A phenylalanine on one of the target's strands lay in the midst of this binding site, with a tryptophan and several glutamates on the same surface. The target was an FeS-binding protein from an Omnitrophica bacterium, and the binder was a nanobody of 122 residues.

The target sequence was: MQEIKIELFIPGEFKDEPIICDMIKNFKVSMKIVEASFSTESGWAYLILSGEDDEINRVFDFLRKKGINVEVREK

The nanobody began as: QVQLQESGGGLVQPGGSLRLSCSASGSTSNIAVMGWYRQALGKQRELVANIFGVDGTRYIDSVKGRFTISRDNAKNMVYLQMNSLKPEDTAVYFCNARVARGGSNIITDRYWGQGTQVTVSS

This is the structural model for those sequences.
């Protein structure tokens, strides 16, 4: 079980896709929203993900396959 | 490597406007996010605005409605239009690029320009 802080940059082409919901629903992780900003044009989120290393890696693969950029934050 | 160069800073009266420009050069194909930060004397550098993807933007609350970030991808340029300037906007403004590893969506590097001074004073 680990906890990581990430920033997500969700471009407008994904406005009709449930990216955040799919991250929680399809993977064994929990999520705390530190800050978020979503509109009809784009989304940004600063999140804390918790889960086993393998599940967190699967979430990153999911984001990578969609071309959604993520930054892991130290603090 | 990405090189960033800012321009457009200067002295302006309260209520005035300035337009900052940032030119990106070098290995620009993996830039995921561009943005503007500012640092006032004796303070920590703070985010002002980010631009990402086709039209993704984010602003801090104190500049919403007054500042607009935009870009010209053909020229590798990012702009910050600053309207209704206030003395508290006085700072050195830095352009920033966040770069993902080749073949990855994980941002691993940040690059900064040298900064351009903006002074709002009567």
């Amino acid at each position: 079980m680990q906890e990581i802080k990430i920033e997500l940059f969700i471009p407008g082409e994904f406005k009709d896709e449930p990216i955040i919901c799919d991250m929680i629903k399809n993977f064994k992780v929990s999520m705390k929203i530190v800050e978020a900003s979503f509109s009809t044009e784009s989304g940004w989120a600063y999140l804390i993900l918790s889960g086993e290393d393998d599940e967190i890696n699967r979430v990153f693969d999911f984001l990578r396959k969609k071309g959604i950029n993520v930054e892991v934050r130290e603090k | 490597q990405v090189q960033l160069q800012e321009s457009g800073g200067g002295l302006v009266q309260p209520g005035g406007s300035l337009r900052l420009s940032c030119s990106a050069s070098g290995s620009t194909s993996n830039i995921a996010v561009m943005g503007w930060y500012r640092q006032a004397l004796g303070k920590q550098r703070e985010l002002v605005a980010n631009i990402f993807g086709v039209d993704g933007t984010r602003y801090i609350d104190s500049v919403k409605g007054r500042f607009t970030i935009s870009r010209d991808n053909a020229k590798n340029m990012v702009y910050l239009q600053m309207n209704s300037l206030k003395p508290e906007d006085t700072a050195v403004y830095f352009c920033n690029a966040r770069v993902a590893r080749g073949g990855s969506n994980i941002i691993t590097d940040r690059y900064w320009g040298q900064g351009t001074q903006v002074t709002v004073s009567s």

Every structure and outcome here was computed, and none was measured. Numbering runs sequentially along each chain, without an antibody scheme.

In the starting model, the binder's Val33, Phe52 and Ile107, one from each CDR loop, gathered around that phenylalanine, target Phe9. Binder Asn105 and Ile107 also made backbone hydrogen bonds with the backbone of target Val70. Each candidate was made from, and compared with, the best design so far, which I will call the parent.

## Aspartate at 32

We begin in CDR1, with aspartate in place of Ala32, which rested against target Asn69. Set against the parent, its predicted binding was judged worse. The aspartate kept the contact and even added a hydrogen bond to Asn69, but perhaps that did not repay the cost of drawing a charge out of water.

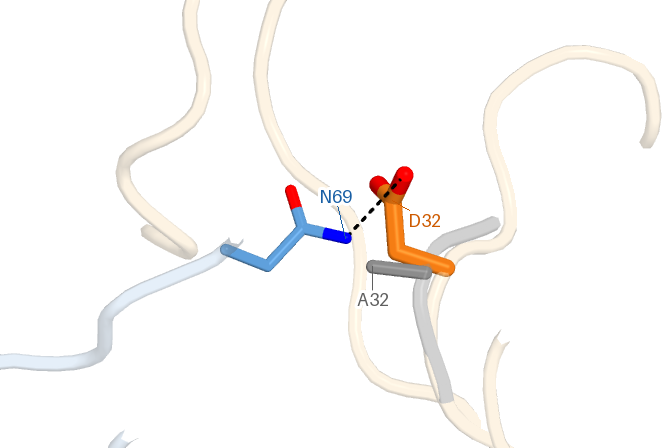
Aspartate in place of Ala32 beside target Asn69, with the old side chain gray, the new one orange and the target's residues blue. These views use one predicted model apiece and draw its polar contacts as dashes; only those that persist from model to model count as bonds in the text.

## Leucine at 52

In CDR2 came leucine in place of Phe52, whose ring lay against target Phe9 and Ser42. This was predicted to leave the nanobody less able to bind. Leucine still reached Phe9 and traded Ser42 for Ile10, so a greasy side chain alone was apparently no substitute for a flat aromatic face.

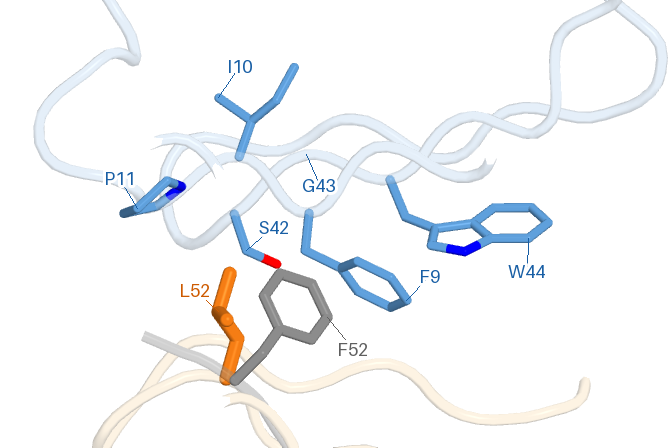
Leucine in place of Phe52, with target Phe9, Ile10 and Ser42.

## Tyrosine at 32

Next was tyrosine in place of Ala32, the small neighbor of target Asn69. The mutant was expected to bind less avidly than the parent. The ring met Asn69 and found no new partner. With aspartate also losing here, the position may prefer something small, though the contacts did not show why.

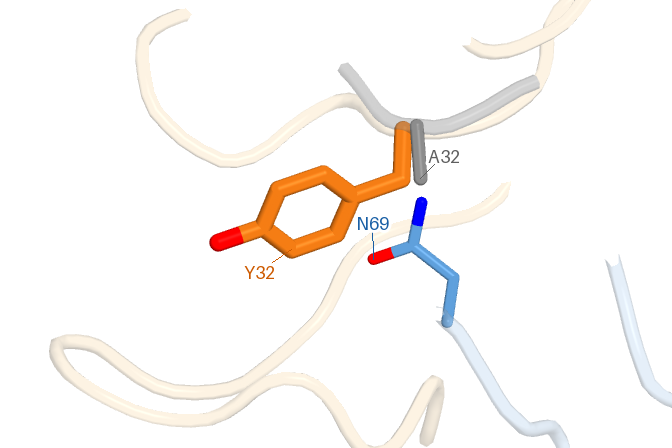
Tyrosine in place of Ala32, beside target Asn69.

## Tryptophan at 106

Over in CDR3, a candidate carried tryptophan in place of Ile106, which only grazed target Phe60 and Val70. The models rated this detrimental to binding. Yet the tryptophan settled against Phe60, Val70 and Val72. The contacts left the loss unexplained, a reminder that more packing need not mean a better design.

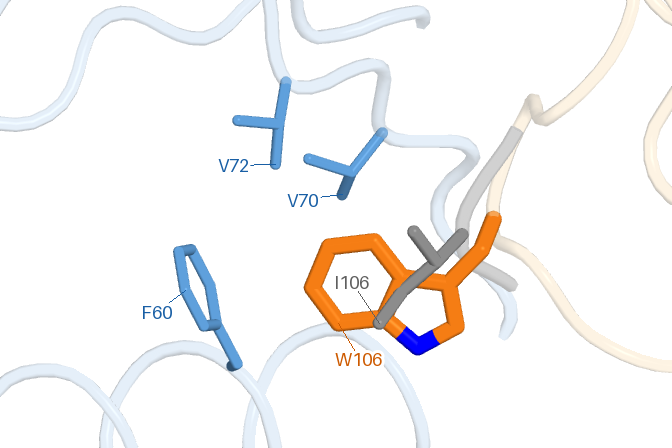
Tryptophan in place of Ile106, with target Phe60, Val70 and Val72.

## Tyrosine at 52

Now consider tyrosine in place of Phe52, the ring on target Phe9 and Ser42. This candidate was modelled as about equivalent in binding, and the parent stayed. Tyrosine lay against Phe9 and Ile10 and hydrogen-bonded to the backbone of target Gly43. Keeping the ring probably preserved what leucine had lost, while the new bond brought no evident gain.

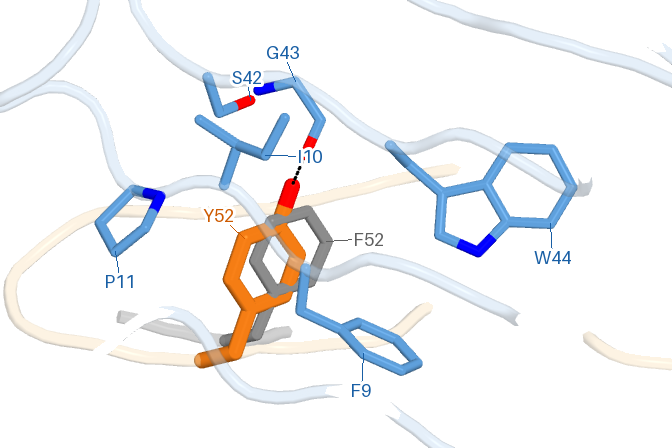
Tyrosine in place of Phe52, with target Phe9, Ile10 and Gly43.

## Serine at 100

Then came serine in place of Ala100, a CDR3 residue that just brushed target Asn69. Predicted binding persisted essentially unchanged, and the substitution was not kept. Serine made no lasting contact with the target, suggesting that little depended on this side chain.

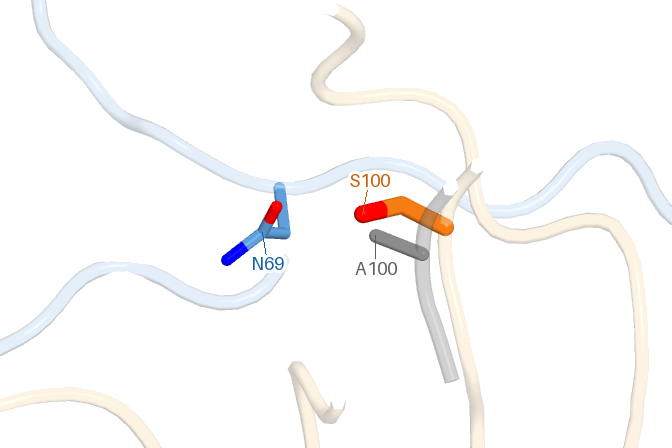
Serine in place of Ala100, with target Asn69.

## Tryptophan at 52, threonine at 55

Two substitutions arrived together: tryptophan in place of Phe52 and threonine in place of Asp55. The phenylalanine touched target Phe9 and Ser42, while the aspartate had no stable partner. The candidate's computed binding was judged better, and it became the parent.

Tryptophan kept those contacts, reached target Trp44 and hydrogen-bonded to the backbone of target Ile10. Threonine bonded to the backbone of target Glu41. An indole offers both a broad face and a hydrogen-bond donor, which plausibly suited this aromatic patch, but neither substitution can take the credit alone.

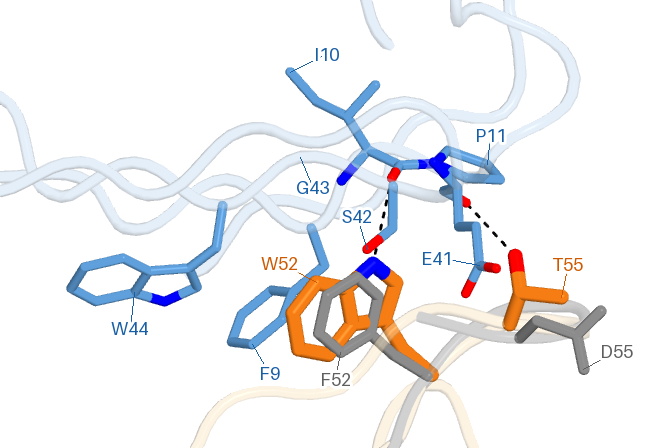
Tryptophan in place of Phe52 and threonine in place of Asp55, with target Phe9, Ile10, Glu41 and Trp44.

## Lysine at 56

The new parent received lysine in place of Gly56, which sat in glancing contact with target Ser42. This was predicted to leave the nanobody far less able to bind. No reliable bound arrangement emerged, so I can only suggest that the loop needed glycine's small size or backbone freedom.

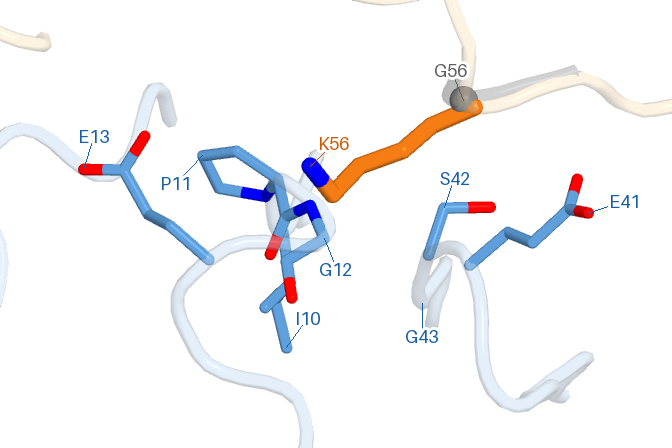
Lysine in place of Gly56, laid onto the parent's pose, with target Glu41, Ser42 and Gly43.

## Glutamine at 110

What about glutamine in place of Arg110? That CDR3 arginine formed a salt bridge with target Glu71, but also sat near the positive charge of target Arg73. The mutant was expected to bind less avidly. Glutamine scarcely reached Glu71, so the bridge was probably worth more than any relief from repulsion.

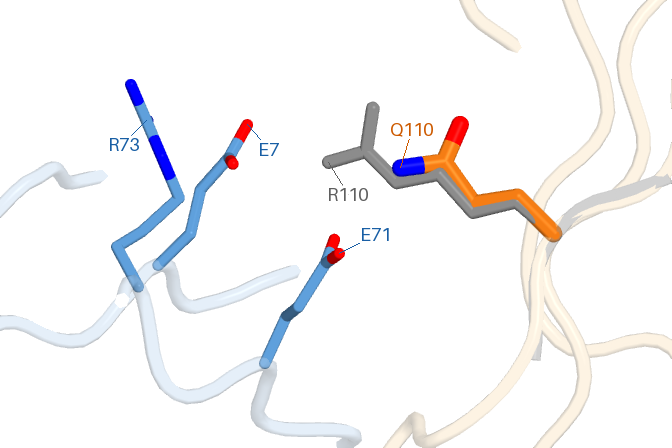
Glutamine in place of Arg110, with target Glu7, Glu71 and Arg73.

## Serine at 52

Another candidate had serine in place of Trp52, which contacted target Phe9, Ser42 and Trp44 and bonded to the Ile10 backbone. The substitution was predicted to be severely detrimental to binding. The complex could not be modelled with confidence, but the result fitted a need for a large aromatic side chain here.

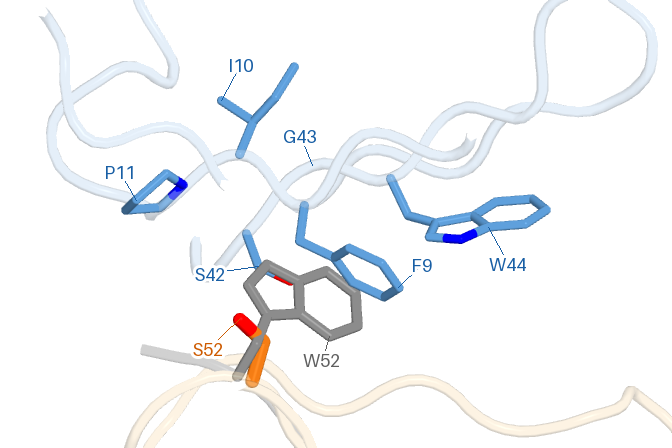
Serine in place of Trp52, with target Phe9, Ile10, Ser42 and Trp44.

## Histidine at 50

Nearby in CDR2 came histidine in place of Asn50, which only skimmed target Glu7 and Phe9. This candidate was modelled as a stronger binder and became the parent. Histidine nestled against target Phe9 and Trp44, its flat ring probably filling space that asparagine had left open beside the aromatics.

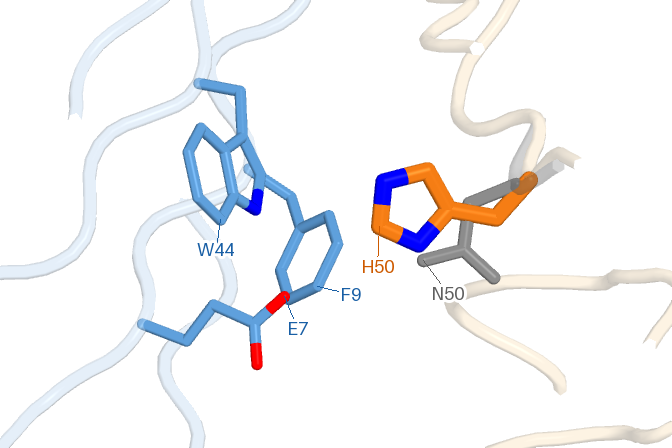
Histidine in place of Asn50, with target Glu7, Phe9 and Trp44.

## Methionine at 58

We turn to methionine in place of Arg58, a CDR2 residue that paired with target Glu35 and lay along target Trp44. Predicted binding deteriorated sharply. Methionine kept the Trp44 contact without the salt bridge, which pointed to the charge as important. A new bridge from binder Arg110 to target Glu7 evidently did not compensate.

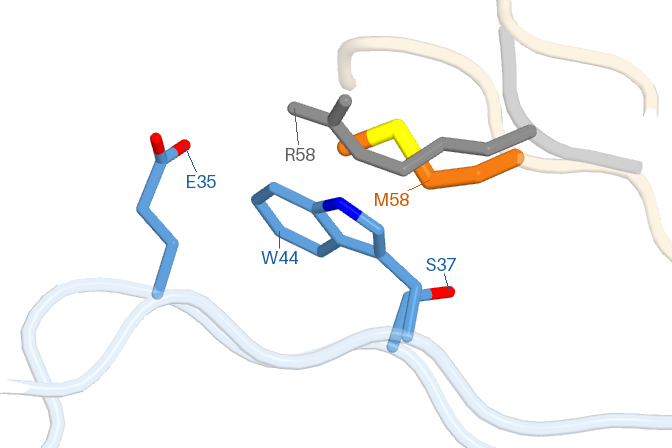
Methionine in place of Arg58, with target Glu35, Ser37 and Trp44.

## Leucine at 58

With leucine in place of Arg58, a branched side chain replaced that partner of target Glu35 and Trp44. Its computed binding was judged far worse than the parent's. Leucine touched Trp44 but could not pair with Glu35, and binder His50 lost its hold on target Phe9 and Trp44. The disturbance seemed to spread across the patch.

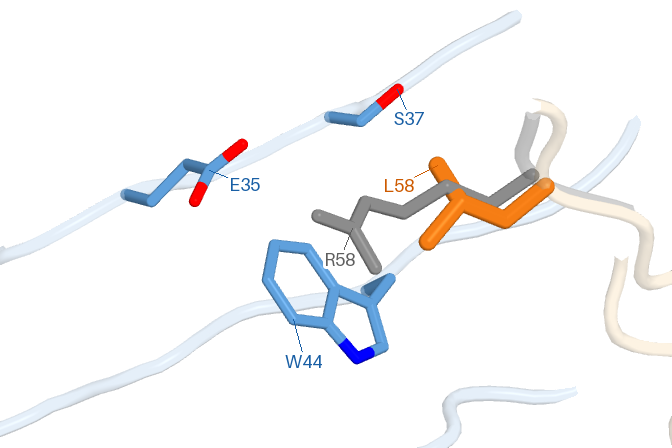
Leucine in place of Arg58, with target Glu35, Ser37 and Trp44.

## Lysine at 98

Back in CDR3 came lysine in place of Arg98, which made salt bridges with target Glu7 and Glu71. This was predicted to leave the nanobody less able to bind. Lysine held Glu71 but lost Glu7. Elsewhere, binder Ile106 gained packing with target Phe60, and binder Arg110 settled against Glu71, clear of target Arg73. Arginine's broad, forked tip probably spanned the glutamates in a way that lysine's amine could not.

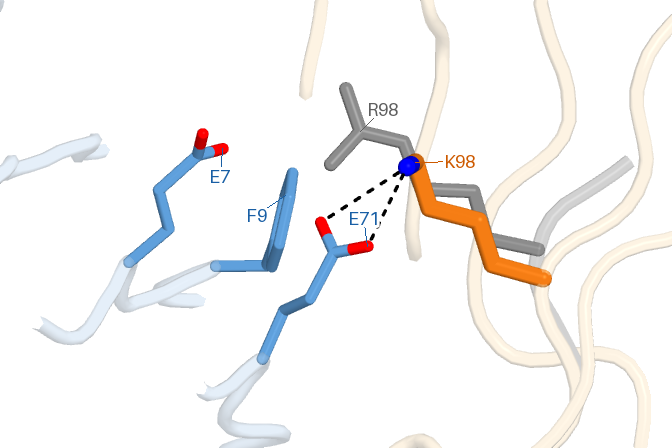
Lysine in place of Arg98, with target Glu7, Phe9 and Glu71.

## Lysine at 107

Next came lysine in place of Ile107, which pressed against target Phe9, Val70 and Glu71 and paired its backbone with that of Val70. The mutant was expected to bind far less avidly. Its placement was too uncertain to read contacts from, but a charge was probably unwelcome on this largely nonpolar spot, even with Glu71 nearby.

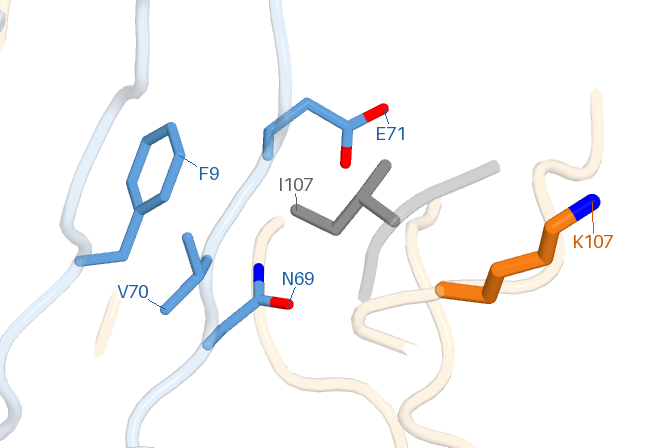
Lysine in place of Ile107, with target Phe9, Val70 and Glu71.

## Glycine at 58

Glycine in place of Arg58 removed the side chain that met target Glu35 and Trp44. The models rated this strongly detrimental to binding. Glycine held no persistent contact, and binder His50 came away from target Phe9. Losing charge and packing together was the likely cause.

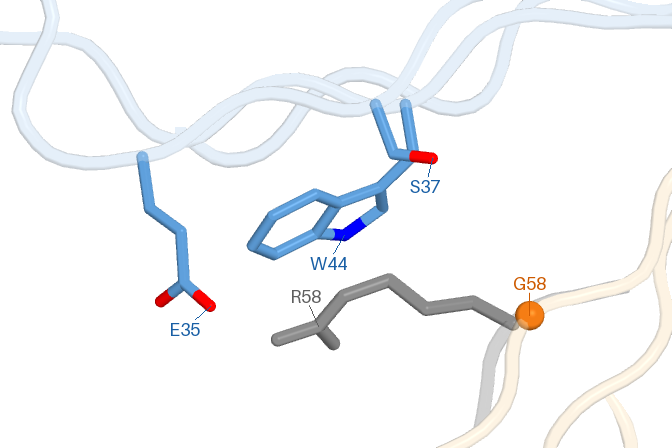
Glycine in place of Arg58, with target Glu35, Ser37 and Trp44.

## Asparagine at 58

Asparagine in place of Arg58 put a neutral, polar group where arginine had engaged target Glu35 and Trp44. This candidate was modelled as a weaker binder, though the drop was smaller than for the other replacements here. As with methionine, the Trp44 contact survived, the Glu35 bridge vanished and binder Arg110 paired with target Glu7. The missing charge probably explained the loss, but the contacts did not explain why it was milder.

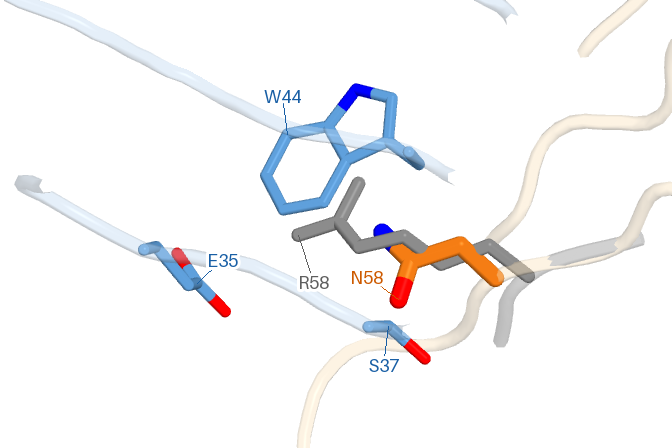
Asparagine in place of Arg58, with target Glu35, Ser37 and Trp44.

## Glutamate at 98

Glutamate in place of Arg98 reversed the charge that had bridged target Glu7 and Glu71. Predicted binding deteriorated greatly. Those bridges disappeared, and the new acid sat close to Glu71, where it was presumably repelled. Binder His50 also lost contact with target Trp44, while binder Arg110 no longer lay near target Arg73.

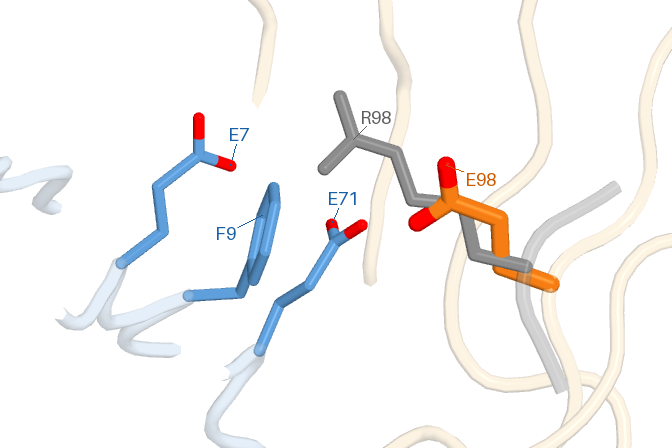
Glutamate in place of Arg98, with target Glu7, Phe9 and Glu71.

## Aspartate at 53

In CDR2 came aspartate in place of Gly53, which had no regular contact with the target. The candidate's computed binding was judged better, and it was carried forward. Aspartate leaned on target Pro11 and hydrogen-bonded to the backbone of target Gly12, plausibly anchoring the binder to that loop.

Other contacts shifted too and may have contributed. Binder Thr55 gained a backbone hydrogen bond to target Ser42, which Trp52 no longer touched. Binder Asn105 met target Gly67 and exchanged its hydrogen bond to the Ile68 backbone for one to Asn69.

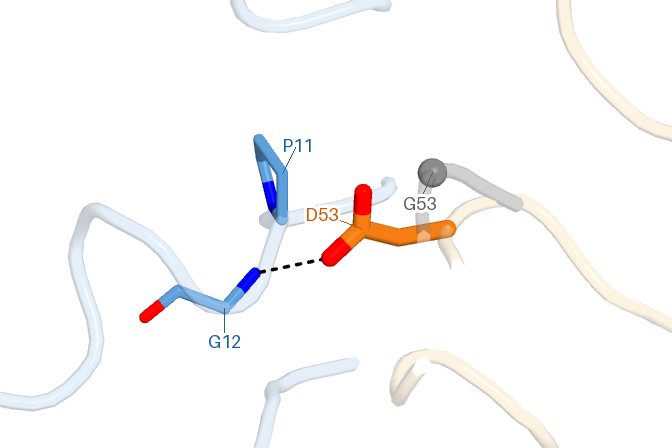
Aspartate in place of Gly53, with target Pro11 and Gly12.

## What the predictions favored

That candidate was the best overall, and its sequence was: QVQLQESGGGLVQPGGSLRLSCSASGSTSNIAVMGWYRQALGKQRELVAHIWDVTGTRYIDSVKGRFTISRDNAKNMVYLQMNSLKPEDTAVYFCNARVARGGSNIITDRYWGQGTQVTVSS

It carried histidine in place of Asn50, tryptophan in place of Phe52, aspartate in place of Gly53 and threonine in place of Asp55, all in CDR2. Its interface was modelled confidently, and its predicted binding was far better than that of the starting design.

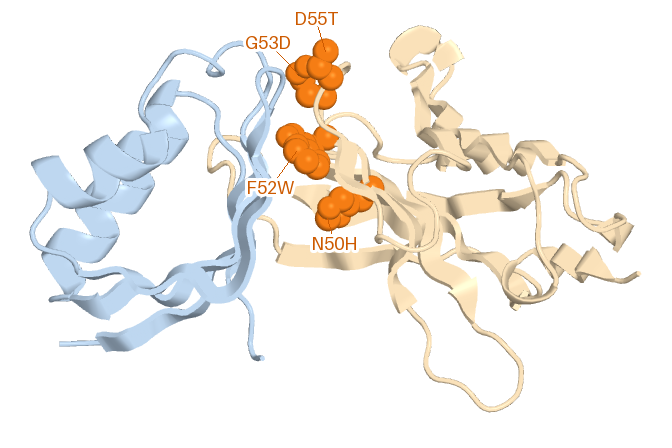
The whole final complex, with the target pale blue, the binder pale orange and the side chains that differ from the start as orange spheres.

So what did this target want? Around its Phe9 and Trp44, the predictions favored rings and nonpolar packing: histidine at binder position 50, isoleucine at 107 and an aromatic at 52, best as tryptophan alongside threonine at 55. Along the target's loops, they favored short polar side chains that bonded to backbone, as binder Asp53 and Thr55 did. Facing the target's glutamates, they favored arginine, at 58 for Glu35, at 98 for Glu7 and Glu71, and at 110 chiefly for Glu71. The backbone pairing of binder Asn105 and Ile107 with target Val70 also remained in the final model.

The predictions argued against neutralizing or reversing those positive charges, and even against lysine at 98. They also disfavored giving up the ring at 52, putting lysine at 56 or 107, and adding bulk at 32 or 106.